# A minibinder for a Pseudomonas antitoxin protein

The target is an antitoxin Xre/MbcA/ParS toxin-binding domain-containing protein from Pseudomonas.

Target sequence: MASPKTRTGKATPAAGRPTEYLLRTDSGQLSPVAVYKLTAKGFELKDVQAMLSISNLYSEKNILSRIVGKSLRNVHRQGSSKQPVRLNSQQSAIAFQYACVLEHAINVFGAQKLAEEWLGRPCKYLEGDVPLDVIDNAVGFQAVQDYLKRIEYGLYH

Starting binder: MEDIKYDGPEIELDELLKFFRELRRLARSGKMSPERAMANLVRLASKRDDIVVGKLLLKRLAEAAGVSEERLAEFEEAYAAALAAN

Folding the sequences together gives this model.
Amino acid sequence: MASPKTRTGKATPAAGRPTEYLLRTDSGQLSPVAVYKLTAKGFELKDVQAMLSISNLYSEKNILSRIVGKSLRNVHRQGSSKQPVRLNSQQSAIAFQYACVLEHAINVFGAQKLAEEWLGRPCKYLEGDVPLDVIDNAVGFQAVQDYLKRIEYGLYH
Amino acid sequence: MEDIKYDGPEIELDELLKFFRELRRLARSGKMSPERAMANLVRLASKRDDIVVGKLLLKRLAEAAGVSEERLAEFEEAYAAALAAN
């Protein structure tokens, strides 16, 4: 499991997988129970922003606004506090869905540029909907993940 | 090697993936030239309006068959043109 928070000196950049920005460790080393408990506790705004910043597409399409919703102004106002701004459980679940899809798509397509191209275009499997537009809905998220799983299986078997 | 035959007007994802795996096998075994395998994939993938998936499959076949990035770009261009013509 992840090391304690007492690390000092030059911090290792969080240049890992998208979900590592939110979980602060490799998601493959966490049980599904551990993952949902971290998500329910809520992610820090700074970690969500860091995850989004690894993708030009997510930044340009203002995915933060979709995650935070109507409380975006309140979140920005609180961001000047010395205390961490923490998203609620629902917002954090949506942030995690975006991280999971980006991570999965990068793995399937083998390059972030191609993954983002796919995420941003109309998709025939989704009857013309754009994958990026449906991820904030848990059912749409599952449909996107199912499509990626089908491609992944076809590539590696 | 003979071209892959497919008579349907549109190819479904699972069937395209099946042909991809067959073309990869033929190219890696030497039973089909890398260039012929890529041309077959361009034709088959063009029967489906899903350009990003088609580009992925072309890239993966090129990697498996040892097709250069320069040649891959030419096949990607032909693929995009074939899609536009459909």
């Amino acid at each position: 499991m992840a090391s304690p928070k007492t690390r000092t000196g030059k911090a290792t950049p969080a240049a890992g997988r998208p979900t590592e920005y939110l979980l602060r460790t490799d998601s493959g080393q966490l049980s599904p129970v551990a993952v949902y408990k971290l998500t329910a506790k809520g992610f820090e705004l700074k970690d969500v922003q860091a995850m989004l910043s690894i993708s030009n597409l997510y930044s340009e399409k203002n995915i933060l606004s979709r995650i935070v919703g109507k409380s975006l102004r309140n979140v920005h106002r609180q961001g000047s506090s010395k205390q961490p701004v923490r998203l609620n459980s629902q917002q954090s679940a949506i942030a995690f869905q975006y991280a999971c899809v980006l991570e999965h798509a990068i793995n399937v397509f083998g390059a972030q540029k191609l993954a983002e191209e796919w995420l941003g275009r109309p998709c025939k499997y989704l009857e013309g909907d754009v994958p990026l537009d449906v991820i904030d809905n848990a059912v749409g998220f599952q449909a996107v993940q199912d499509y990626l799983k089908r491609i992944e299986y076809g590539l590696y078997h | 090697m003979e071209d892959i035959k497919y008579d349907g007007p549109e190819i479904e994802l699972d069937e395209l993936l099946k042909f991809f795996r067959e073309l990869r096998r033929l190219a890696r075994s030497g039973k089909m030239s890398p260039e012929r395998a890529m041309a077959n994939l361009v034709r088959l993938a063009s029967k489906r309006d899903d350009i990003v998936v088609g580009k992925l499959l072309l890239k993966r076949l090129a990697e498996a068959a040892g097709v250069s990035e320069e040649r891959l770009a030419e096949f990607e261009e032909a693929y995009a043109a074939a899609l536009a013509a459909n």

All structures and binding changes described here are computational predictions, unconfirmed by measurement.

## Helices 3 and 1 around target Leu155

The predicted affinity conferred by Leu56→Trp + Arg60→Leu, both in binder helix 3, trails far behind that of the baseline, initially the starting design. Trp56 keeps leucine's packing against target Phe109 and Leu155, reaches Leu114 and hydrogen-bonds to the Val108 backbone. Leu60 still touches Leu155 but cannot make arginine's bond to that backbone. Crowding by the indole or loss of the arginine could be responsible.

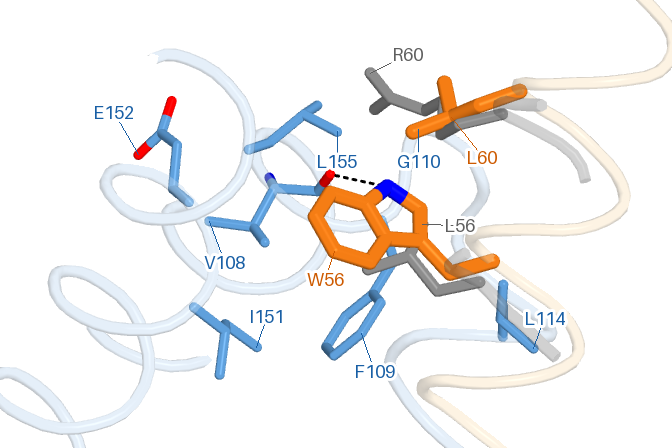
Leu56→Trp + Arg60→Leu near target Val108, Phe109, Leu114 and Leu155, with old side chains gray, new ones orange and target residues blue. Each close-up shows one of several predicted models, with close polar atoms joined by dashes; only those that persist from model to model count as bonds in the text.

Compared with the baseline, Arg24→Met + Leu56→Met produces much looser predicted binding. Methionine cannot replace the hydrogen bond from Arg24, in helix 1, to the target's Leu155 backbone, and at 56 it trades a branched side chain for a more flexible one. The variant has no reliable docked position, so its contacts cannot be assigned.

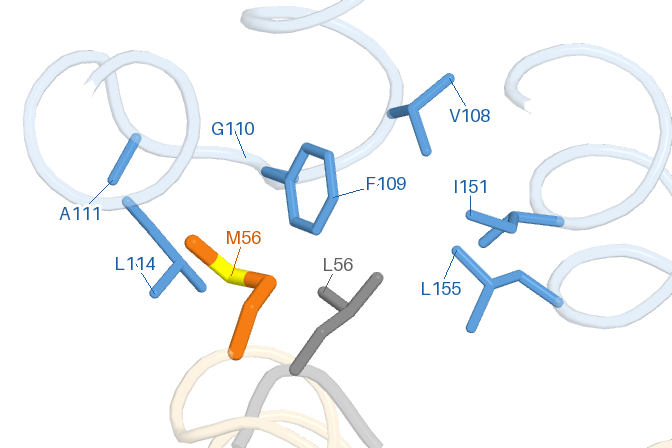
Leu56→Met, overlaid on the baseline pose, near target Phe109, Leu114 and Leu155.

Adding Arg21→Gln should make binding much weaker. From helix 1, Arg21 lies against target Gly154 and hydrogen-bonds to its backbone. The shorter, neutral glutamine holds no lasting contact, and the binder shifts, suggesting that arginine's reach helps fix its orientation.

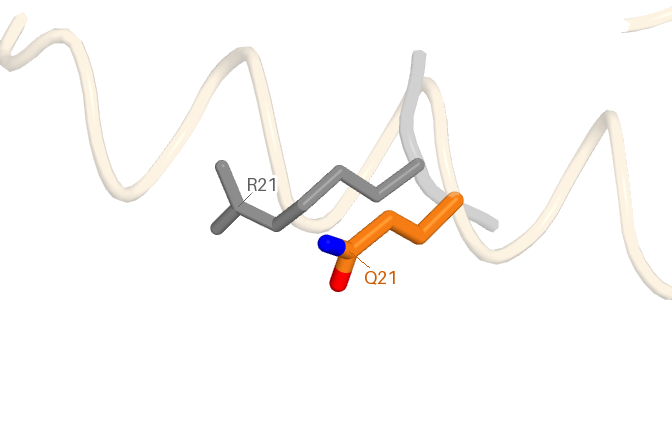
Arg21→Gln, with the old binder overlaid on the new pose and no target residue close enough to draw.

With Phe20→Met, also in helix 1, the modelled affinity falls sharply. Both side chains pack against target Leu155, so the contacts alone do not explain the drop. A rigid aromatic ring may fill this space, or support the binder's core, better than a flexible chain.

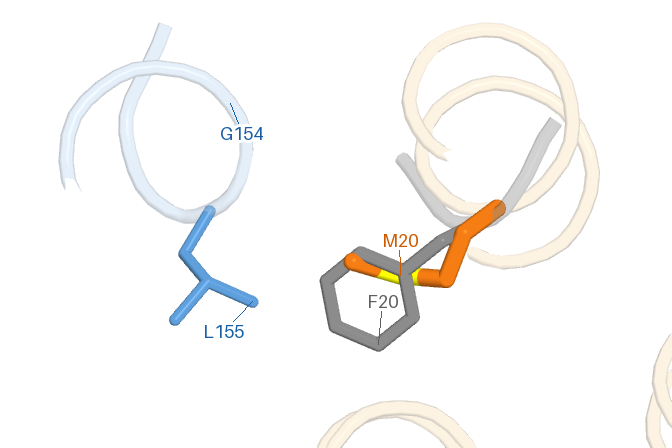
Phe20→Met beside target Gly154 and Leu155.

## Polar contacts with target Tyr147, Arg150 and Leu155

The computed affinity conferred by Asp14→Ser + Asp50→Ser is far below the baseline's. Asp14, in helix 1, forms a salt bridge with target Arg150, while the loop residue Asp50 hydrogen-bonds to target Tyr147. Serine is shorter and uncharged, and no convincing complex emerges. Either lost carboxylate, or both, may matter.

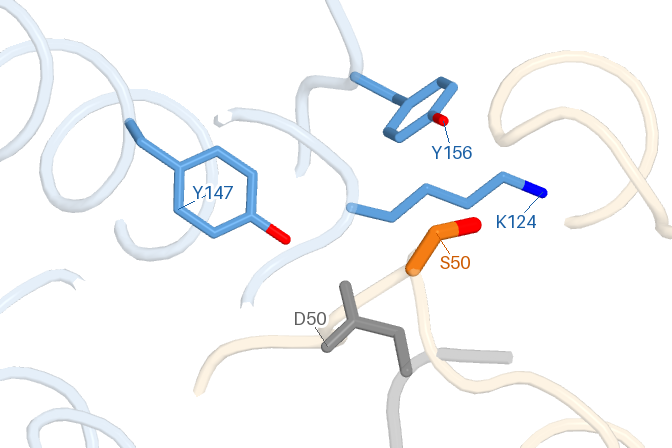
Asp50→Ser near target Lys124, Tyr147 and Tyr156.

Arg24→Gln produces much looser predicted binding than the baseline, and the binder's placement becomes uncertain. Glutamine can donate a hydrogen bond, yet does not appear to stand in for arginine at the target's Leu155 backbone. Together with the methionine variant, this suggests a need for arginine's length and charged tip.

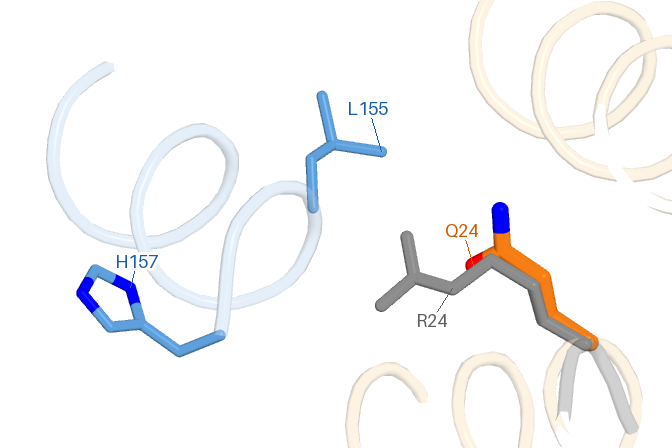
Arg24→Gln, overlaid on the baseline pose, near target Leu155 and His157.

## The start of helix 3 and its loop

Adding Val52→Asp + Val53→Trp is expected to weaken binding greatly. Val52 nestles among target Phe109, Leu114, Glu117 and Trp118. Aspartate gains a salt bridge with target Arg121, but leaves Phe109 and Leu114 and brings negative charge close to Glu117.

Val53 only grazes target Tyr147 and Ile151, whereas Trp53 presses against Val108, Phe109, Trp118 and Ile151. Elsewhere, binder Leu13 reaches Ile151 and Asp50 loses its bond to Tyr147. Charge in a largely nonpolar site is a plausible cost, though tryptophan's bulk may contribute.

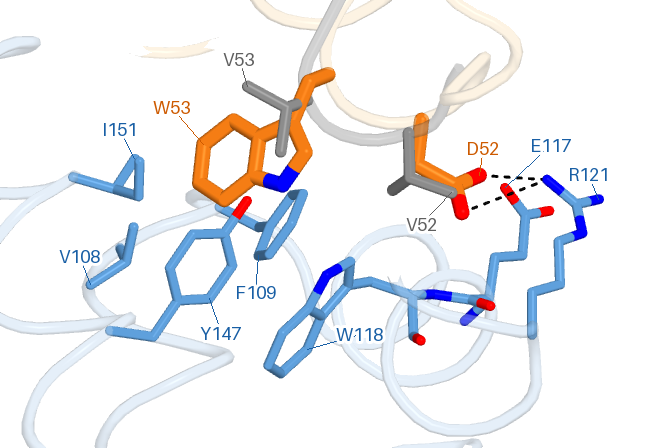
Val52→Asp + Val53→Trp among target Phe109, Glu117, Trp118, Arg121 and Ile151.

With Asp49→His + Ile51→Pro, the predicted affinity rises, and this variant becomes the baseline. Loop position 49 only brushes target Lys124 with either side chain. Pro51 gives up most of isoleucine's contact with target Arg121, while binder Lys59 settles against target Leu114. These contacts offer no clear explanation. Proline often suits a helix's first turn and may steady helix 3, but its effect cannot be separated from histidine's.

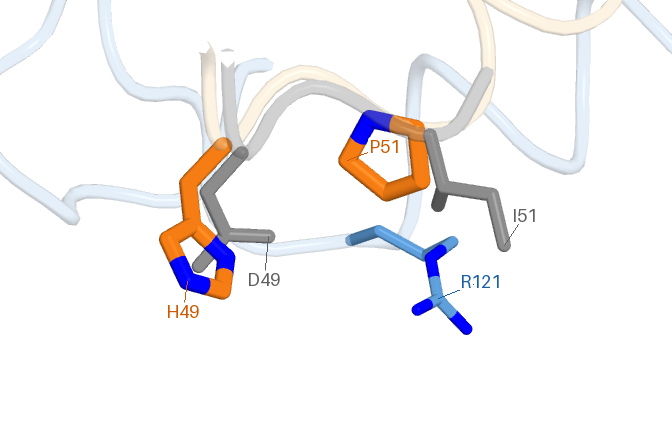
Asp49→His + Ile51→Pro, shown with target Arg121.

## The target surface from Tyr147 to Gly154

The affinity predicted for Asp14→Asn + Leu17→Ile, both in helix 1, trails the new baseline's by a wide margin. Neutral Asn14 loses the salt bridge and scarcely reaches target Arg150. Ile17 rests on target Gly154 as leucine does, and binder Leu56 gains contact with target Val108. Lost charge would also fit the Asp14→Ser variant, although β-branched isoleucine may suit the helix less well.

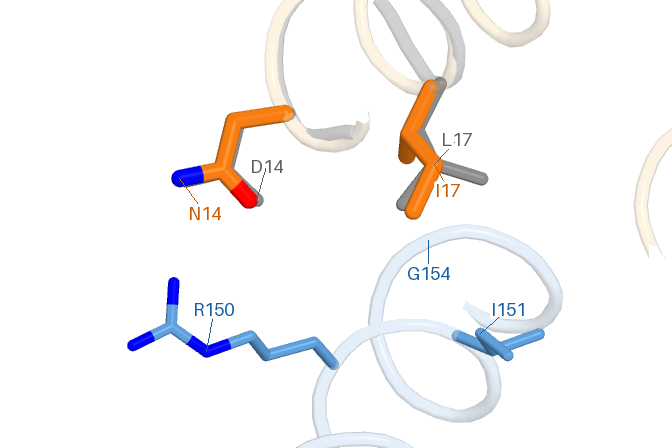
Asp14→Asn + Leu17→Ile facing target Arg150, Ile151 and Gly154.

Leu13→Met + Asp50→Glu produces modelled binding roughly equivalent to the baseline's and is not retained. In helix 1, Met13 keeps leucine's contact with target Tyr147 but not with Arg150. Glu50 preserves the hydrogen bond to Tyr147 and also lies against that residue and target Lys124, while binder Lys59 leaves target Leu114. Conserving nonpolar character at 13 and a carboxylate at 50 seems sufficient.

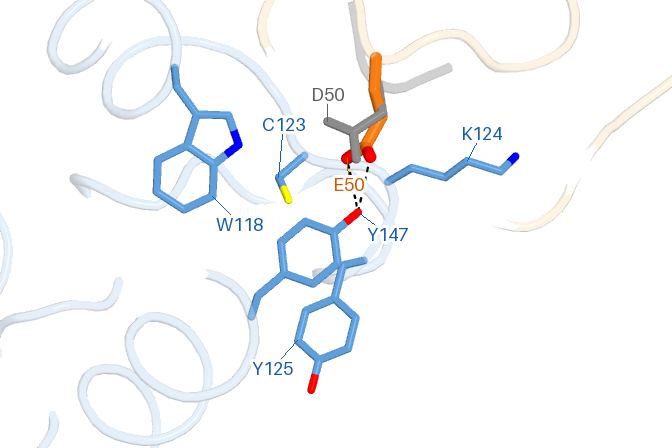
Asp50→Glu near target Trp118, Lys124 and Tyr147.

Adding Leu17→Met should make binding tighter, so it joins the baseline. Methionine keeps the contact with target Gly154 and extends to Leu155, while binder Arg60 gains a hydrogen bond to target Tyr156. Glycine has no side chain to obstruct an approach, and a long, unbranched neighbor can probably lie across it to reach Leu155, which neither leucine nor isoleucine does.

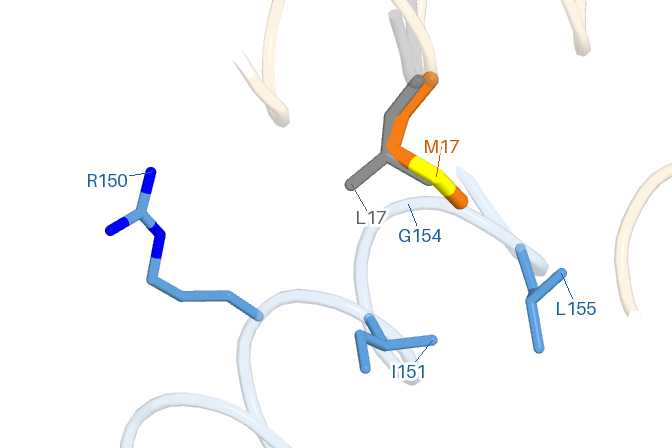
Leu17→Met near target Arg150, Ile151, Gly154 and Leu155.

## Helix 4, the other helices and their loops

With Glu77→Ala, the computed affinity stays about where it was, and the baseline is unchanged. Neither residue at this helix 4 position engages the target steadily, which probably explains why the charge is dispensable.

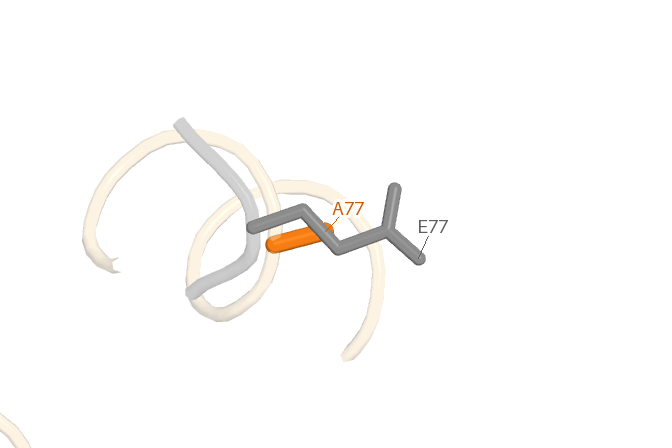
Glu77→Ala, with no target residue near enough to show.

The predicted affinity conferred by Asp50→Ile + Leu56→Tyr falls far short of the baseline's, and no dependable binding geometry is found. Isoleucine cannot hydrogen-bond to target Tyr147 as Asp50 does, and tyrosine puts a larger ring with a polar hydroxyl where leucine meets target Phe109. Either could disturb the fit.

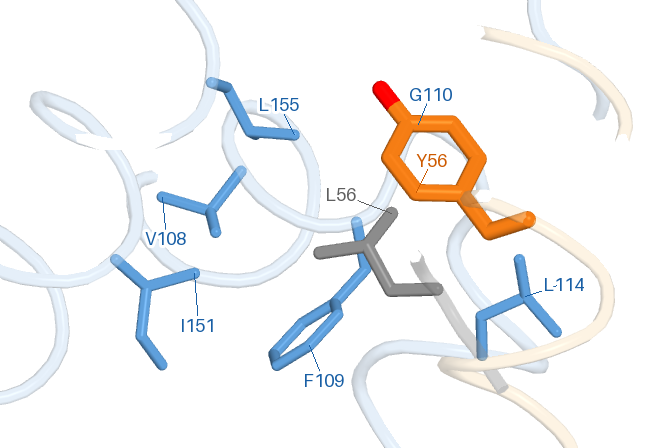
Leu56→Tyr near target Val108, Phe109, Leu114 and Leu155.

Against the baseline, Glu22→Arg produces essentially equivalent predicted binding and is set aside. Although it neighbors Arg21 in helix 1, position 22 has no persistent target contact with either charge. Binder Arg60 picks up a bond to the target's Val108 backbone and binder Val53 loses contact with target Phe109, with no evident net effect.

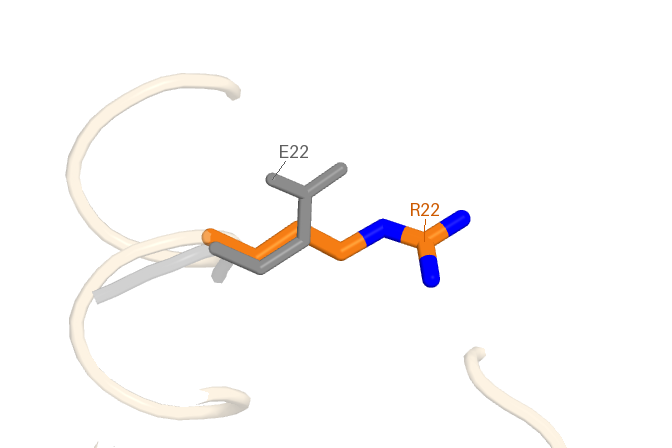
Glu22→Arg, with no target residue within drawing distance.

Adding Val67→Ile + Glu69→Ala should leave binding little different, and the pair is not kept. One enlarges a nonpolar loop residue and the other removes a charge from helix 4, but neither position holds a contact with the target before or after.

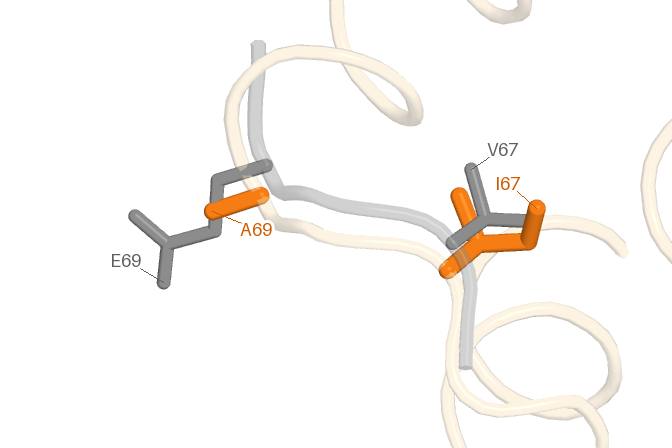
Val67→Ile + Glu69→Ala, with no target residue close enough to appear.

With Pro9→Gly + Ala78→Arg, the expected affinity holds about level, so the baseline stands. Glycine permits more flexibility in a loop, and arginine adds charge to helix 4. Like the residues they replace, neither makes stable target contact. Binder Arg60 again bonds to the target's Val108 backbone without apparent benefit.

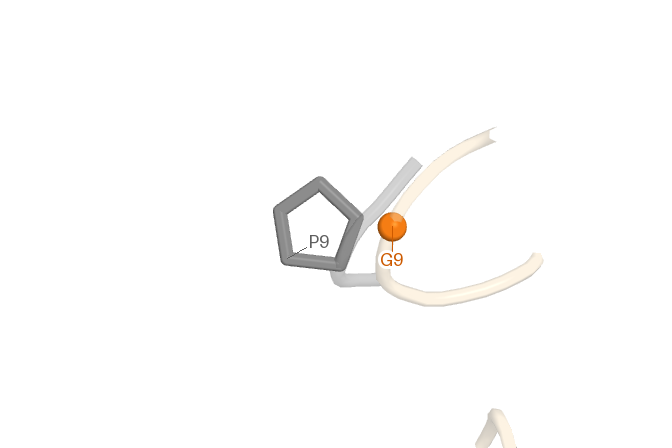
Pro9→Gly, with no target residue near enough to include.

## The interface as a whole

The best design carries Leu17→Met + Asp49→His + Ile51→Pro. It has a confidently modelled interface and is predicted to bind far more tightly than the starting binder.

Final binder: MEDIKYDGPEIELDELMKFFRELRRLARSGKMSPERAMANLVRLASKRHDPVVGKLLLKRLAEAAGVSEERLAEFEEAYAAALAAN

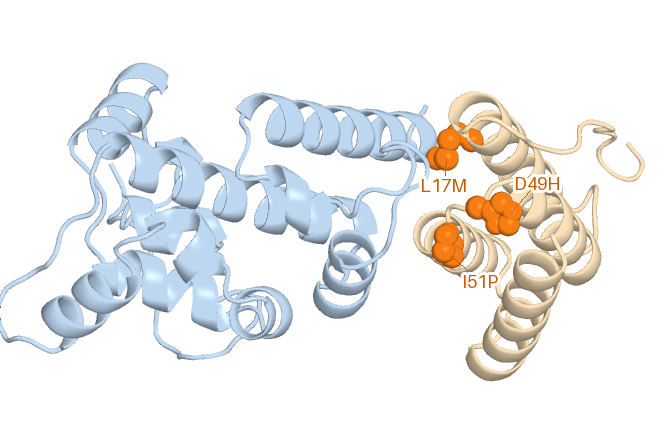
The final complex, with the target pale blue, the binder pale orange and side chains that differ from the start shown as orange spheres.

The predictions favor a close nonpolar fit bordered by polar anchors. On binder helix 1, that means flexible Met17 across target Gly154 and Leu155, aromatic Phe20 against Leu155, and long, positive Arg21 and Arg24 reaching the backbone of Gly154, Leu155 and His157. On helix 3, modest nonpolar residues, Val52, Val53 and Leu56, cover the target patch formed by Phe109, Leu114, Trp118 and Ile151, while Arg60 meets Leu155 and Tyr156. The evidence for these helix 3 positions comes only from paired substitutions.

Carboxylates at binder 14 and 50 appear to suit target Arg150 and Tyr147, with glutamate tolerated at 50, and His49 with Pro51 is favored as a pair. Salt bridges from binder Glu10 to target Lys124 and binder Lys55 to target Glu117 are present in both the starting and final designs but are untested.

The predictions argue against replacing Arg21 or Arg24 with neutral residues or giving up the ring at 20. Less certainly, they disfavor neutralizing 14 or 50, placing an acid at 52, and putting large aromatics at 53 or 56. The substitutions tried at positions without target contact offer no predicted gain.